# Reading a charged helical site: a nanobody against a phage tail assembly chaperone

The most distinctive residue of this site is a phenylalanine on a helical surface otherwise rich in charge. It belongs to a tail assembly chaperone from Demosthenesvirus, a protein of the kind that helps phage tails assemble; the sequence shown may be only one domain of it. The binder is a nanobody. No experiment stands behind what follows: the structures and all effects on binding are model predictions.

Target sequence: MPAKDPSRDGLLAKYFVSRIDGKPMGWCFVLEESDPATPSALHAYATAVKDTHPELARDLFIASMKLRTKNVEQAKETSDNDNRV

Starting nanobody sequence: QVQLQESGGGLVQAGGSLRLSCAASGSIDRLLSTDWDRQAPGKQRELVATILSSGITIYADSVKGRFTISRDNAKNTVYLQMNSLKPEDTAVYYCNAYYLDRRNDINEYWGQGTQVTVSS

Here is the predicted structure of the unmutated complex.
């Protein structure tokens, strides 16, 4: 599988993805924790499915908040070292 | 760390109303969500309603338009207003909450449950 440069390329084939149930896959897109856009993407998807899939929506909202909280705390820990008395 | 105390359950006639309360105490500063779940005899526990720390609310289809979840931040209390109650709403109602610990892991806390019985 050839490596691509995400800074120059659009959609990339970075993953082997299959369904656990063995059904054929349609198009998919993988979101990772390290992607700073992931919390916003999870929030938007949770909003879209809130009325039809309430348990999935709840889980995705929680995941989005967890990822945002982690990012804020990492930034705060760096800043707090400079400001502690 | 966190303690949850439900109240407000009881016996009510079909078509009636009840308001459940879930009071939180302890270290509540990294709250993500508070849920009401219910479990009827012989059935699996099911999500009834969620209120997220952001204020977003989520409802199970079976209770939409009849139940309302809300939060009073001054009292650290989440409410479930249950209107137009039906016999199939009979269950033990549990308050639960999700918090982040210091390692950014999710921890879940439960109350003891409060019985709601709806007679025809």
């Amino acid at each position: 599988m050839p490596a691509k440069d995400p800074s120059r390329d659009g959609l990339l084939a970075k993953y082997f993805v299959s369904r656990i149930d063995g059904k054929p896959m349609g198009w998919c897109f993988v979101l990772e924790e390290s992607d700073p856009a992931t919390p916003s993407a999870l929030h938007a998807y949770a909003t879209a499915v809130k009325d039809t899939h309430p348990e999935l929506a709840r889980d995705l909202f929680i995941a989005s908040m967890k990822l945002r909280t982690k990012n804020v705390e990492q930034a705060k820990e760096t800043s707090d070292n400079d400001n502690r008395v | 760390q966190v303690q949850l105390q439900e109240s407000g359950g009881g016996l009510v006639q079909a078509g009636g109303s009840l308001r459940l309360s879930c009071a939180a105490s302890g270290s509540i500063d990294r709250l993500l969500s508070t849920d009401w779940d219910r479990q009827a005899p012989g059935k699996q526990r099911e999500l009834v309603a969620t209120i997220l720390s952001s204020g977003i609310t989520i409802y199970a289809d079976s209770v939409k338009g009849r139940f309302t979840i809300s939060r009073d931040n001054a009292k650290n209390t989440v409410y479930l207003q249950m209107n137009s109650l039906k016999p199939e709403d009979t269950a033990v109602y549990y308050c639960n909450a999700y918090y982040l610990d210091r390692r950014n892991d999710i921890n879940e806390y439960w109350g003891q449950g409060t019985q709601v019985t709806v007679s025809s």

Numbering runs sequentially along each chain. The phenylalanine is the target's F61. Around it lie hydrophobic I62 and M65, basic K50, R58, K66 and K70, and acidic D51, E55 and E73. A binder must therefore cover greasy patches and answer charges at once.

In the starting model, the nanobody's CDR2 residues L52, I56 and I58 packed against F61, and the backbone of T57 hydrogen-bonded to K50. In CDR1, D35 formed a salt bridge with R58 and R30 one with E73, while L32 lay against M65. CDR3 placed Y98 on I62 and L100 on K66 and T69. From the framework, K64 paired with D51. This design was the first baseline.

## T50D/I56F

The T50D/I56F mutant scored far below the baseline. Both mutations were in CDR2, where T50 had packed on the target's R58 and I56 on F61. The model gave no reliable placement for the mutant, so its new contacts cannot be read. Phenylalanine is as greasy as isoleucine but shaped differently, and a poorer fit against F61 is one possible reason. The baseline stayed as it was.

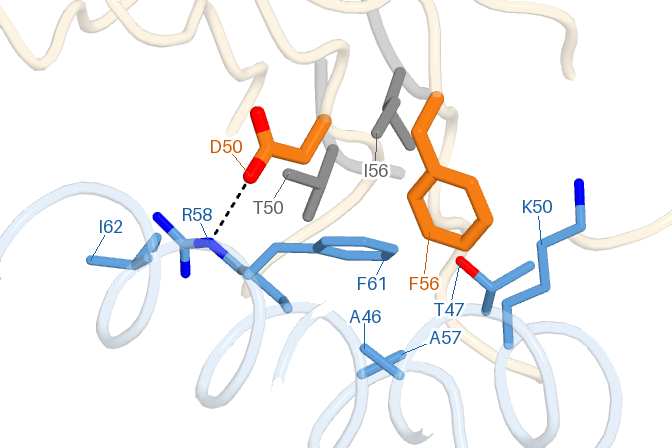
Close-up of T50D and I56F near the target's R58 and F61, with the old side chains gray, the new ones orange and the target's residues blue. The close-ups each come from a single predicted structure, whose polar contacts are dashed; only those that persist from model to model count as bonds in the text.

## R103G/N104Y

With R103G/N104Y, both in CDR3, the modelled interface improved. R103 had made no steady contact with the target, and neither did G103. N104 had packed only on K70; Y104 packed on K70 and E73, its side chain hydrogen-bonded to E73, and its backbone hydrogen-bonded to K66. The larger aromatic side chain probably offered more surface and a polar group for this charged stretch, though the share due to R103G is unknown. Both mutations entered the baseline.

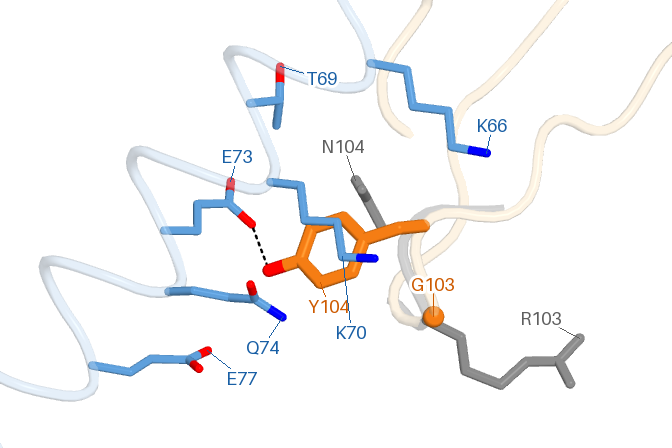
Close-up of R103G and N104Y beside the target's K66, K70 and E73.

## Y59I/Y98V/L100T

The Y59I/Y98V/L100T mutant was predicted to impair binding severely. Y59, in CDR2, had made only slight contact with the target's P54. The CDR3 pair did more: Y98 covered I62, and L100 lay on K66 and T69. No trustworthy pose emerged for the mutant. Valine and threonine are smaller than the residues they replaced, so lost coverage is a reasonable inference, but the three mutations cannot be separated. The baseline was kept.

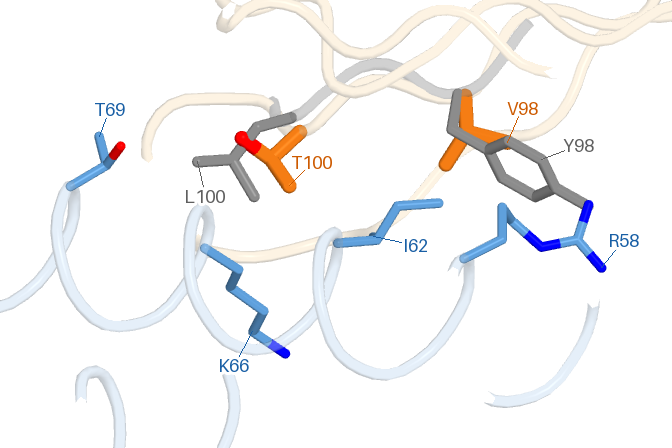
Close-up of Y98V and L100T near the target's I62, K66 and T69, with the mutant laid onto the earlier design's pose.

## D35N/T50S

D35N/T50S underperformed the baseline by a wide margin in silico. D35 in CDR1 had formed a salt bridge with the target's R58, and T50 in CDR2 had packed on the same arginine. Asparagine is close to aspartate in size but carries no charge, so it could not have kept the salt bridge, which may explain much of the drop. The model settled on no dependable pose, and T50S may also have contributed. Neither mutation was carried forward.

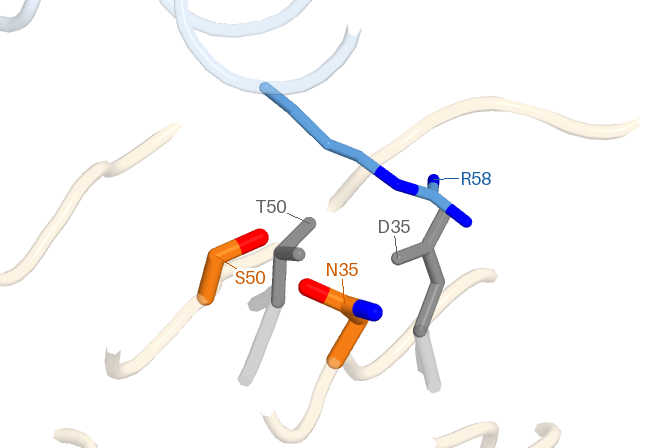
Close-up of D35N and T50S facing the target's R58.

## S54N/I56L

The S54N/I56L mutant, altered twice in CDR2, also scored far below the baseline. S54 had only grazed the target's M65, while I56 had packed on F61. Leucine matches isoleucine in size and greasiness, so the loss of a credible pose is not explained by the old contacts. At most, it hints that side-chain shape matters at position 56. The baseline did not change.

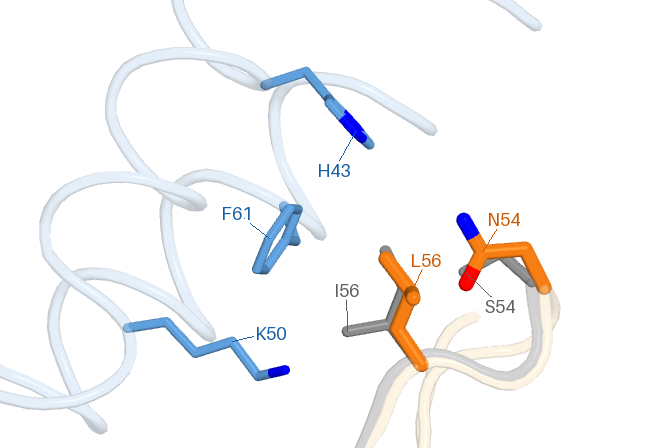
Close-up of S54N and I56L near the target's H43, K50 and F61, with the mutant laid onto the earlier design's pose.

## S33A/S54D

S33A/S54D was predicted to improve binding. A33, in CDR1, still packed on the target's I62, as S33 had. D54, in CDR2, made no steady contact in place of the serine's faint touch on M65. Elsewhere, the binder's Y98 gained packing on R58 and a hydrogen bond to it. Alanine lacks serine's polar hydroxyl, which plausibly suits a hydrophobic neighbor such as I62, but S54D may have helped too. Both mutations joined the baseline.

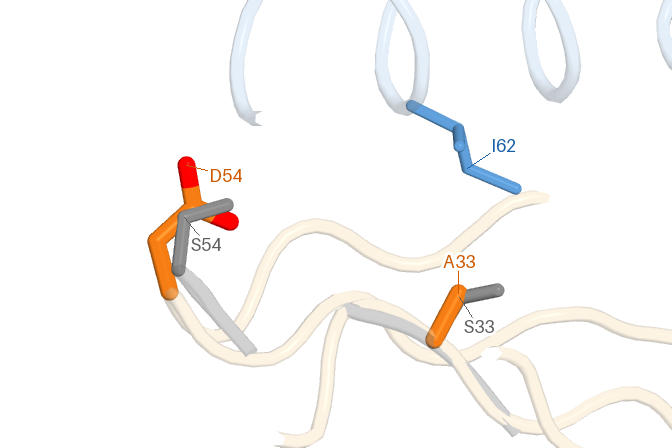
Close-up of S33A and S54D near the target's I62.

## D35T/L100D

With D35T/L100D, the modelled interface deteriorated. T35 made only marginal contact with the target's R58, where D35 had held a salt bridge. In CDR3, D100 formed a salt bridge with K66 but gave up L100's packing on T69. The backbones of G103 and D105 gained hydrogen bonds to K66, while Y104 lost its packing on K70 and E73. The new charge pair evidently did not make up for the losses, of which the missing charge opposite R58 is a likely part. The baseline stood.

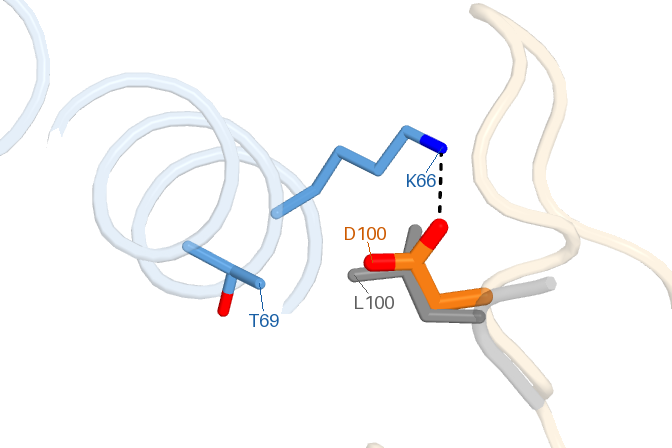
Close-up of L100D beside the target's K66 and T69.

## I58L/I106R

The I58L/I106R mutant scored below the baseline. L58, in CDR2, kept isoleucine's contacts with the target's K50, A57, R58 and F61 but lost P54. In CDR3, I106 had packed on K66, whereas R106 found no steady partner, as might be expected when one positive charge is set near another. The T57 backbone lost its hydrogen bond to K50. Y98 gave up R58 for a hydrogen bond to K66, and L32 gained packing on K66. The baseline was retained.

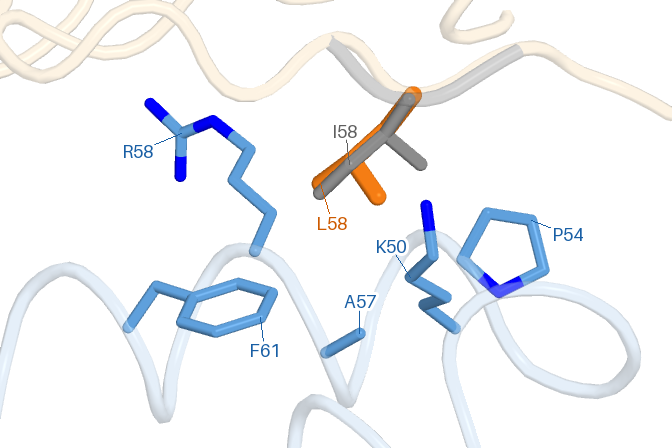
Close-up of I58L among the target's K50, P54, A57, R58 and F61.

## R30K/Y104G/E108Q

R30K/Y104G/E108Q came out level with the baseline in silico. In the baseline of that stage, R30 in CDR1 hydrogen-bonded to and packed on the target's T69; K30 retained the hydrogen bond. In CDR3, Y104's packing on K70 and E73 disappeared, though the backbone of G104 hydrogen-bonded to K66. Residue 108 touched nothing steadily before or after. Lysine preserves arginine's positive charge, which may be why R30K was tolerated. The result also cautions against assigning too much value to the tyrosine side chain. None of the three was adopted.

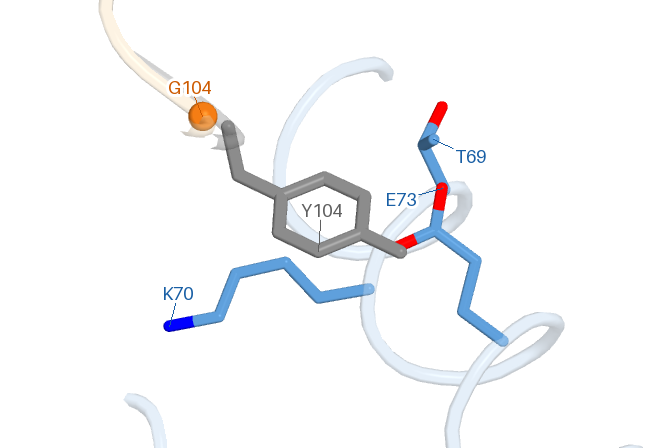
Close-up of Y104G near the target's T69, K70 and E73.

## R30S/L100N

The R30S/L100N mutant was predicted to impair binding. S30 lost both the hydrogen bond to the target's T69 and the packing on it, and N100 made only slight contact with K66 and T69, where L100 had packed. Y104 also lost its contact with E73. Short, polar side chains had replaced a long basic one and a greasy one, which probably left this end of the helix less well covered. The baseline was unchanged.

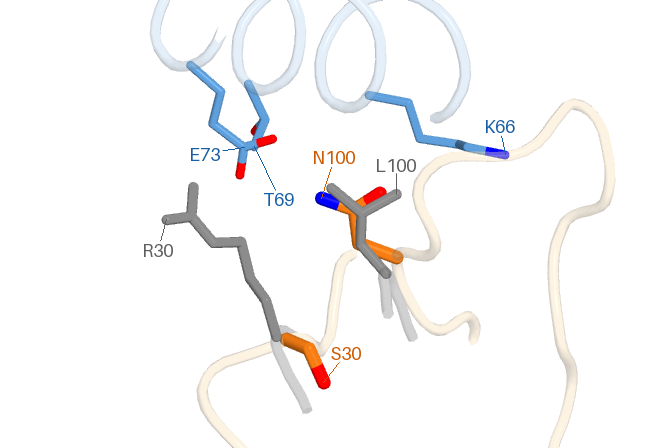
Close-up of R30S and L100N near the target's K66, T69 and E73.

## S53R/R102P/E108S

S53R/R102P/E108S outperformed the baseline in silico. R53, in CDR2, hydrogen-bonded to the target's T69, where S53 had only brushed M65. The CDR3 residues at 102 and 108 made no steady contact with the target in either form. The longer arginine could reach a polar partner, but that one visible gain cannot be credited with the whole improvement. All three mutations were carried into the baseline.

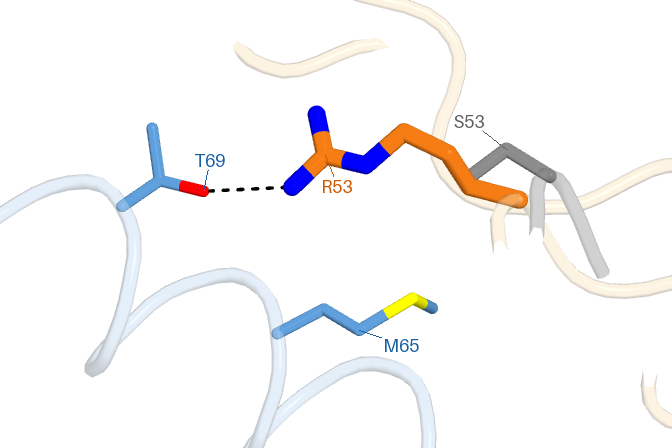
Close-up of S53R near the target's M65 and T69.

## T57S/Y104Q

The T57S/Y104Q mutant fell far below the baseline. Yet much of the interface survived: the backbone at 57 still hydrogen-bonded to the target's K50, and Q104 kept its backbone bond to K66, its packing on K70 and its side-chain bond to E73. Packing on E73 was lost, as was R53's bond to T69, while K64 gained a hydrogen bond to the backbone of D51. These modest changes do not account for so large a drop. The baseline remained in place.

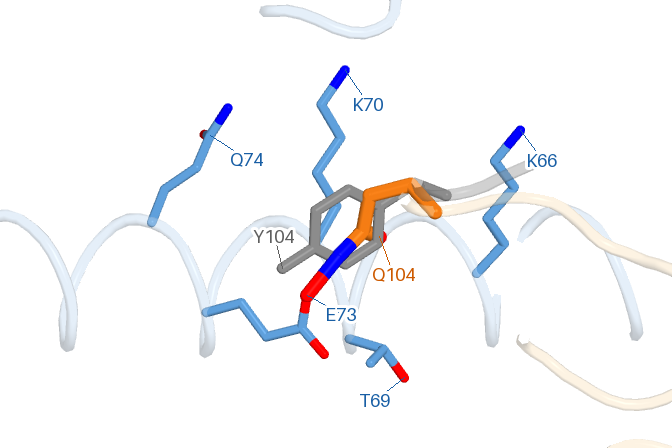
Close-up of Y104Q near the target's K66, K70 and E73.

## L32Y/A33M

With L32Y/A33M, both in CDR1, the modelled interface deteriorated badly, even though contacts were gained. Y32 packed on the target's F61 and M65 and hydrogen-bonded to the backbone of F61; M33 packed on R58 and I62. D37 gained a salt bridge with R58, K64 a bond to the backbone of D51, and I106 packing on M65. Against this, R30 lost E73, T50 lost R58 and L52 lost M65. The bulkier side chains may have disturbed the neighboring contacts. The baseline was not replaced.

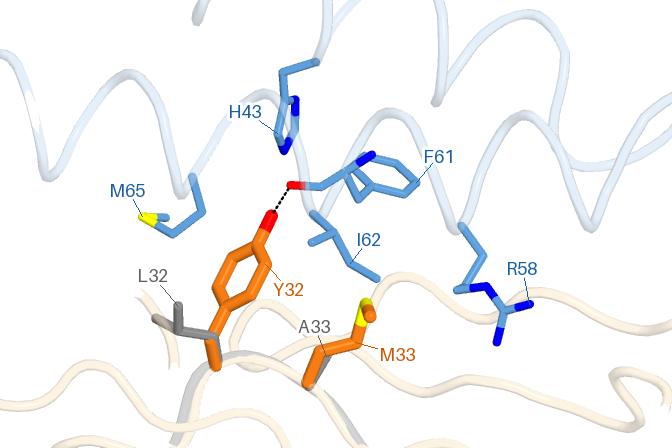
Close-up of L32Y and A33M near the target's R58, F61, I62 and M65, with the old binder laid onto the new pose.

## A33S/I56L/Y104N

A33S/I56L/Y104N scored far below the baseline. Two of these mutations restored the starting residues, S33 and N104. In the baseline, A33 had packed on the target's I62, I56 on K50 and F61, and Y104 on K70 and E73, with hydrogen bonds to E73 and, through its backbone, to K66. The mutant had no pose firm enough to interpret. Asparagine's smaller side chain offers less surface than tyrosine's, but the blame cannot be divided among the three. The baseline held.

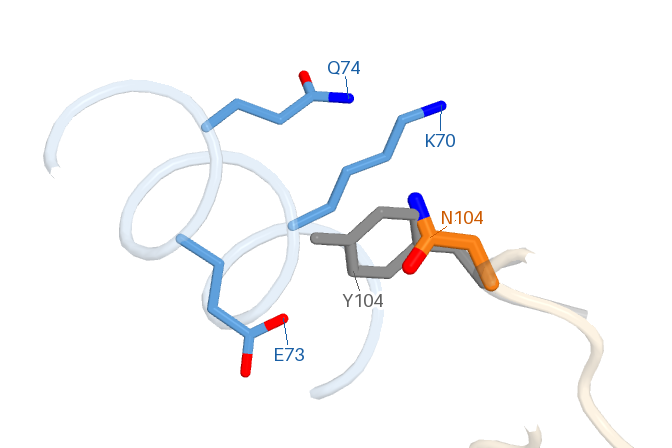
Close-up of Y104N near the target's K70, E73 and Q74, with the mutant laid onto the earlier design's pose.

## A33V/Y98D/Y104A

The A33V/Y98D/Y104A mutant was predicted to bind far less well than the baseline. V33 still packed on the target's I62. D98, however, lost Y98's contacts with R58 and I62 and only skimmed K66, while A104 kept packing on E73 but lost K70 and the backbone bond to K66. R30's salt bridge with E73 vanished, and L47 moved from P54 and E55 to R58. Small, charged aspartate is a poor cover for hydrophobic I62, a likely contributor. No mutation was kept.

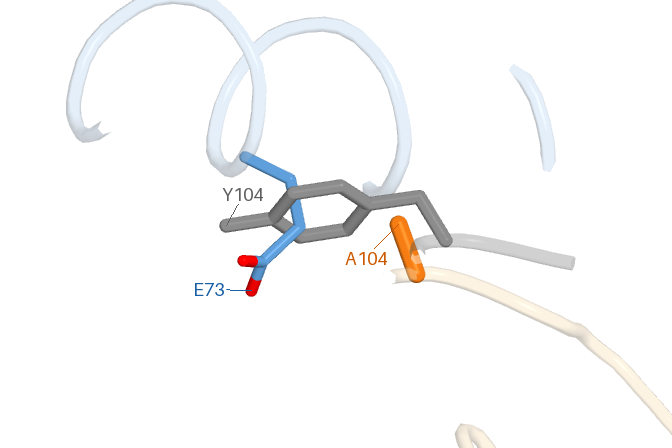
Close-up of Y104A near the target's E73, with the old binder laid onto the new pose.

## R53A/S108Q

R53A/S108Q performed on a par with the baseline in silico. A53 lost the hydrogen bond to the target's T69 and made only a faint contact with M65; residue 108 remained without a steady partner. A single hydrogen bond from the rim of CDR2 may therefore be worth little here, unless S108Q masked a loss. The baseline kept R53 and S108.

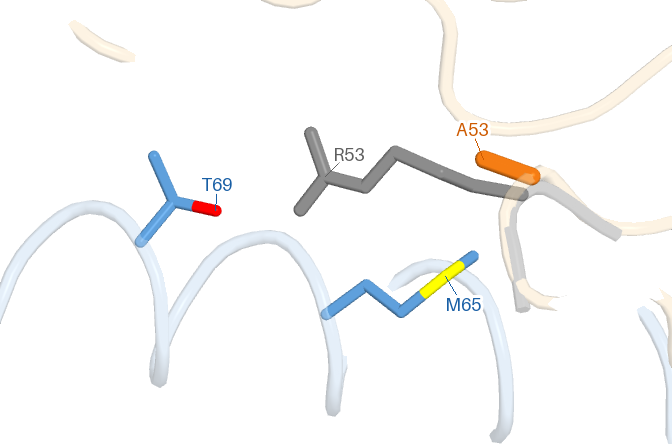
Close-up of R53A near the target's M65 and T69.

## D54G/Y104D

The D54G/Y104D mutant scored far below the baseline. D54 had made only glancing contact with the target's H43, and G54 made none. D104 kept the backbone bond to K66 but lost the packing on K70 and E73 and the side-chain bond to E73; L100 also lost K66. A small acidic side chain is an unpromising neighbor for acidic E73, which may be part of the reason. The baseline was left alone.

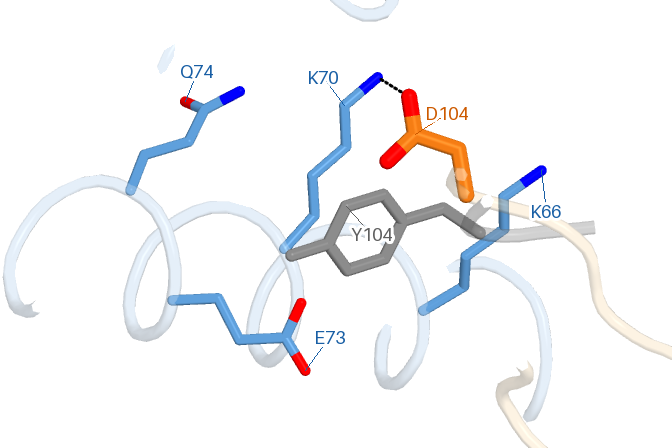
Close-up of Y104D near the target's K66, K70 and E73.

## L52T/Y104S

L52T/Y104S underperformed the baseline in silico. T52, in CDR2, still packed on the target's F61 and M65, and the backbone of S104 still bonded to K66, but the contacts with K70 and E73 were gone. K64 gained a bond to the backbone of D51. Threonine is smaller and more polar than leucine, so it probably covered the greasy pair less fully. Neither mutation was adopted.

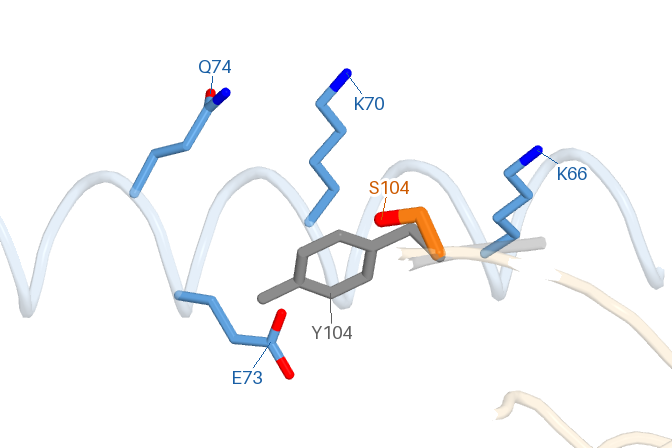
Close-up of Y104S near the target's K66, K70 and E73.

## Y98N/Y104D

With Y98N/Y104D, the modelled interface deteriorated sharply. N98 kept the hydrogen bond to the target's R58 but lost the packing on R58 and I62. D104 kept its backbone bond to K66 and its packing on K70, and added a salt bridge with K70, but it also set a negative charge close to E73. Losing the aromatic surface at 98 is a plausible cause, with repulsion at E73 perhaps adding to it. The baseline stayed.

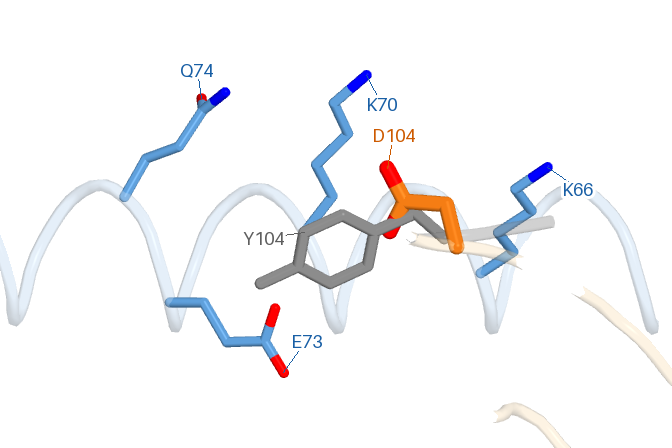
Close-up of Y104D near the target's K66, K70 and E73.

## The best design

The overall best was the S53R/R102P/E108S mutant, which also carried R103G/N104Y and S33A/S54D. It was predicted to bind far better than the starting nanobody, with a confidently modelled interface.

Final nanobody sequence: QVQLQESGGGLVQAGGSLRLSCAASGSIDRLLATDWDRQAPGKQRELVATILRDGITIYADSVKGRFTISRDNAKNTVYLQMNSLKPEDTAVYYCNAYYLDPGYDINSYWGQGTQVTVSS

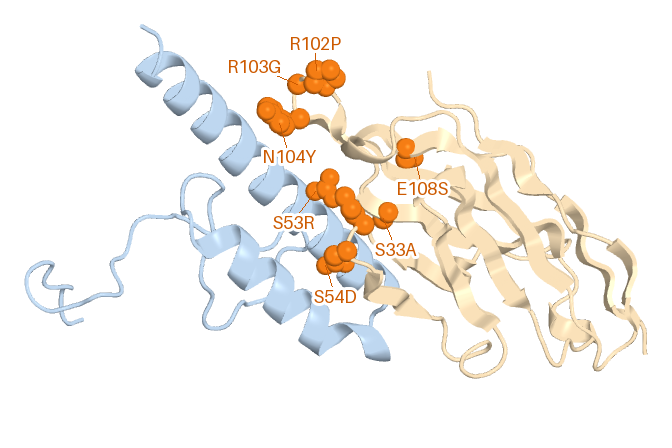
The whole final complex, with the target pale blue, the binder pale orange and the side chains that differ from the start shown as orange spheres.

## What this target wants from a binder

The predictions favor a greasy center ringed by matched charges. Every mutant combined at least two mutations, so these lessons are tendencies, not isolated effects.

For the center, they favor keeping L52, I56 and I58 in CDR2 over the target's F61 and its neighbors. Phenylalanine and leucine at 56 both appeared in mutants that fared far worse, which suggests that greasiness alone is not enough there. At 33, small, nonpolar alanine is favored beside I62; serine, valine and methionine all came with large losses. Tyrosine at 98 spans I62 and R58, and valine, aspartate and asparagine were all poor company there. Leucine at 100 suits K66 and T69 better than threonine, asparagine or even aspartate with its salt bridge.

For the charges, the predictions favor an acid at 35 facing R58 and a basic residue at 30 near T69 and E73, where lysine seemed acceptable and serine did not. K64 opposite D51 fits the same logic but was never varied. A basic residue at 106, beside K66, is best avoided.

Position 104 calls for more caution. Tyrosine arrived with an improvement, and most replacements came with losses, but glycine appeared in a mutant that matched its baseline. Arginine at 53 looks optional. The changes at 54, 102, 103 and 108 came with gains yet made no steady contact with the target when introduced, so how they help, if they do, remains open.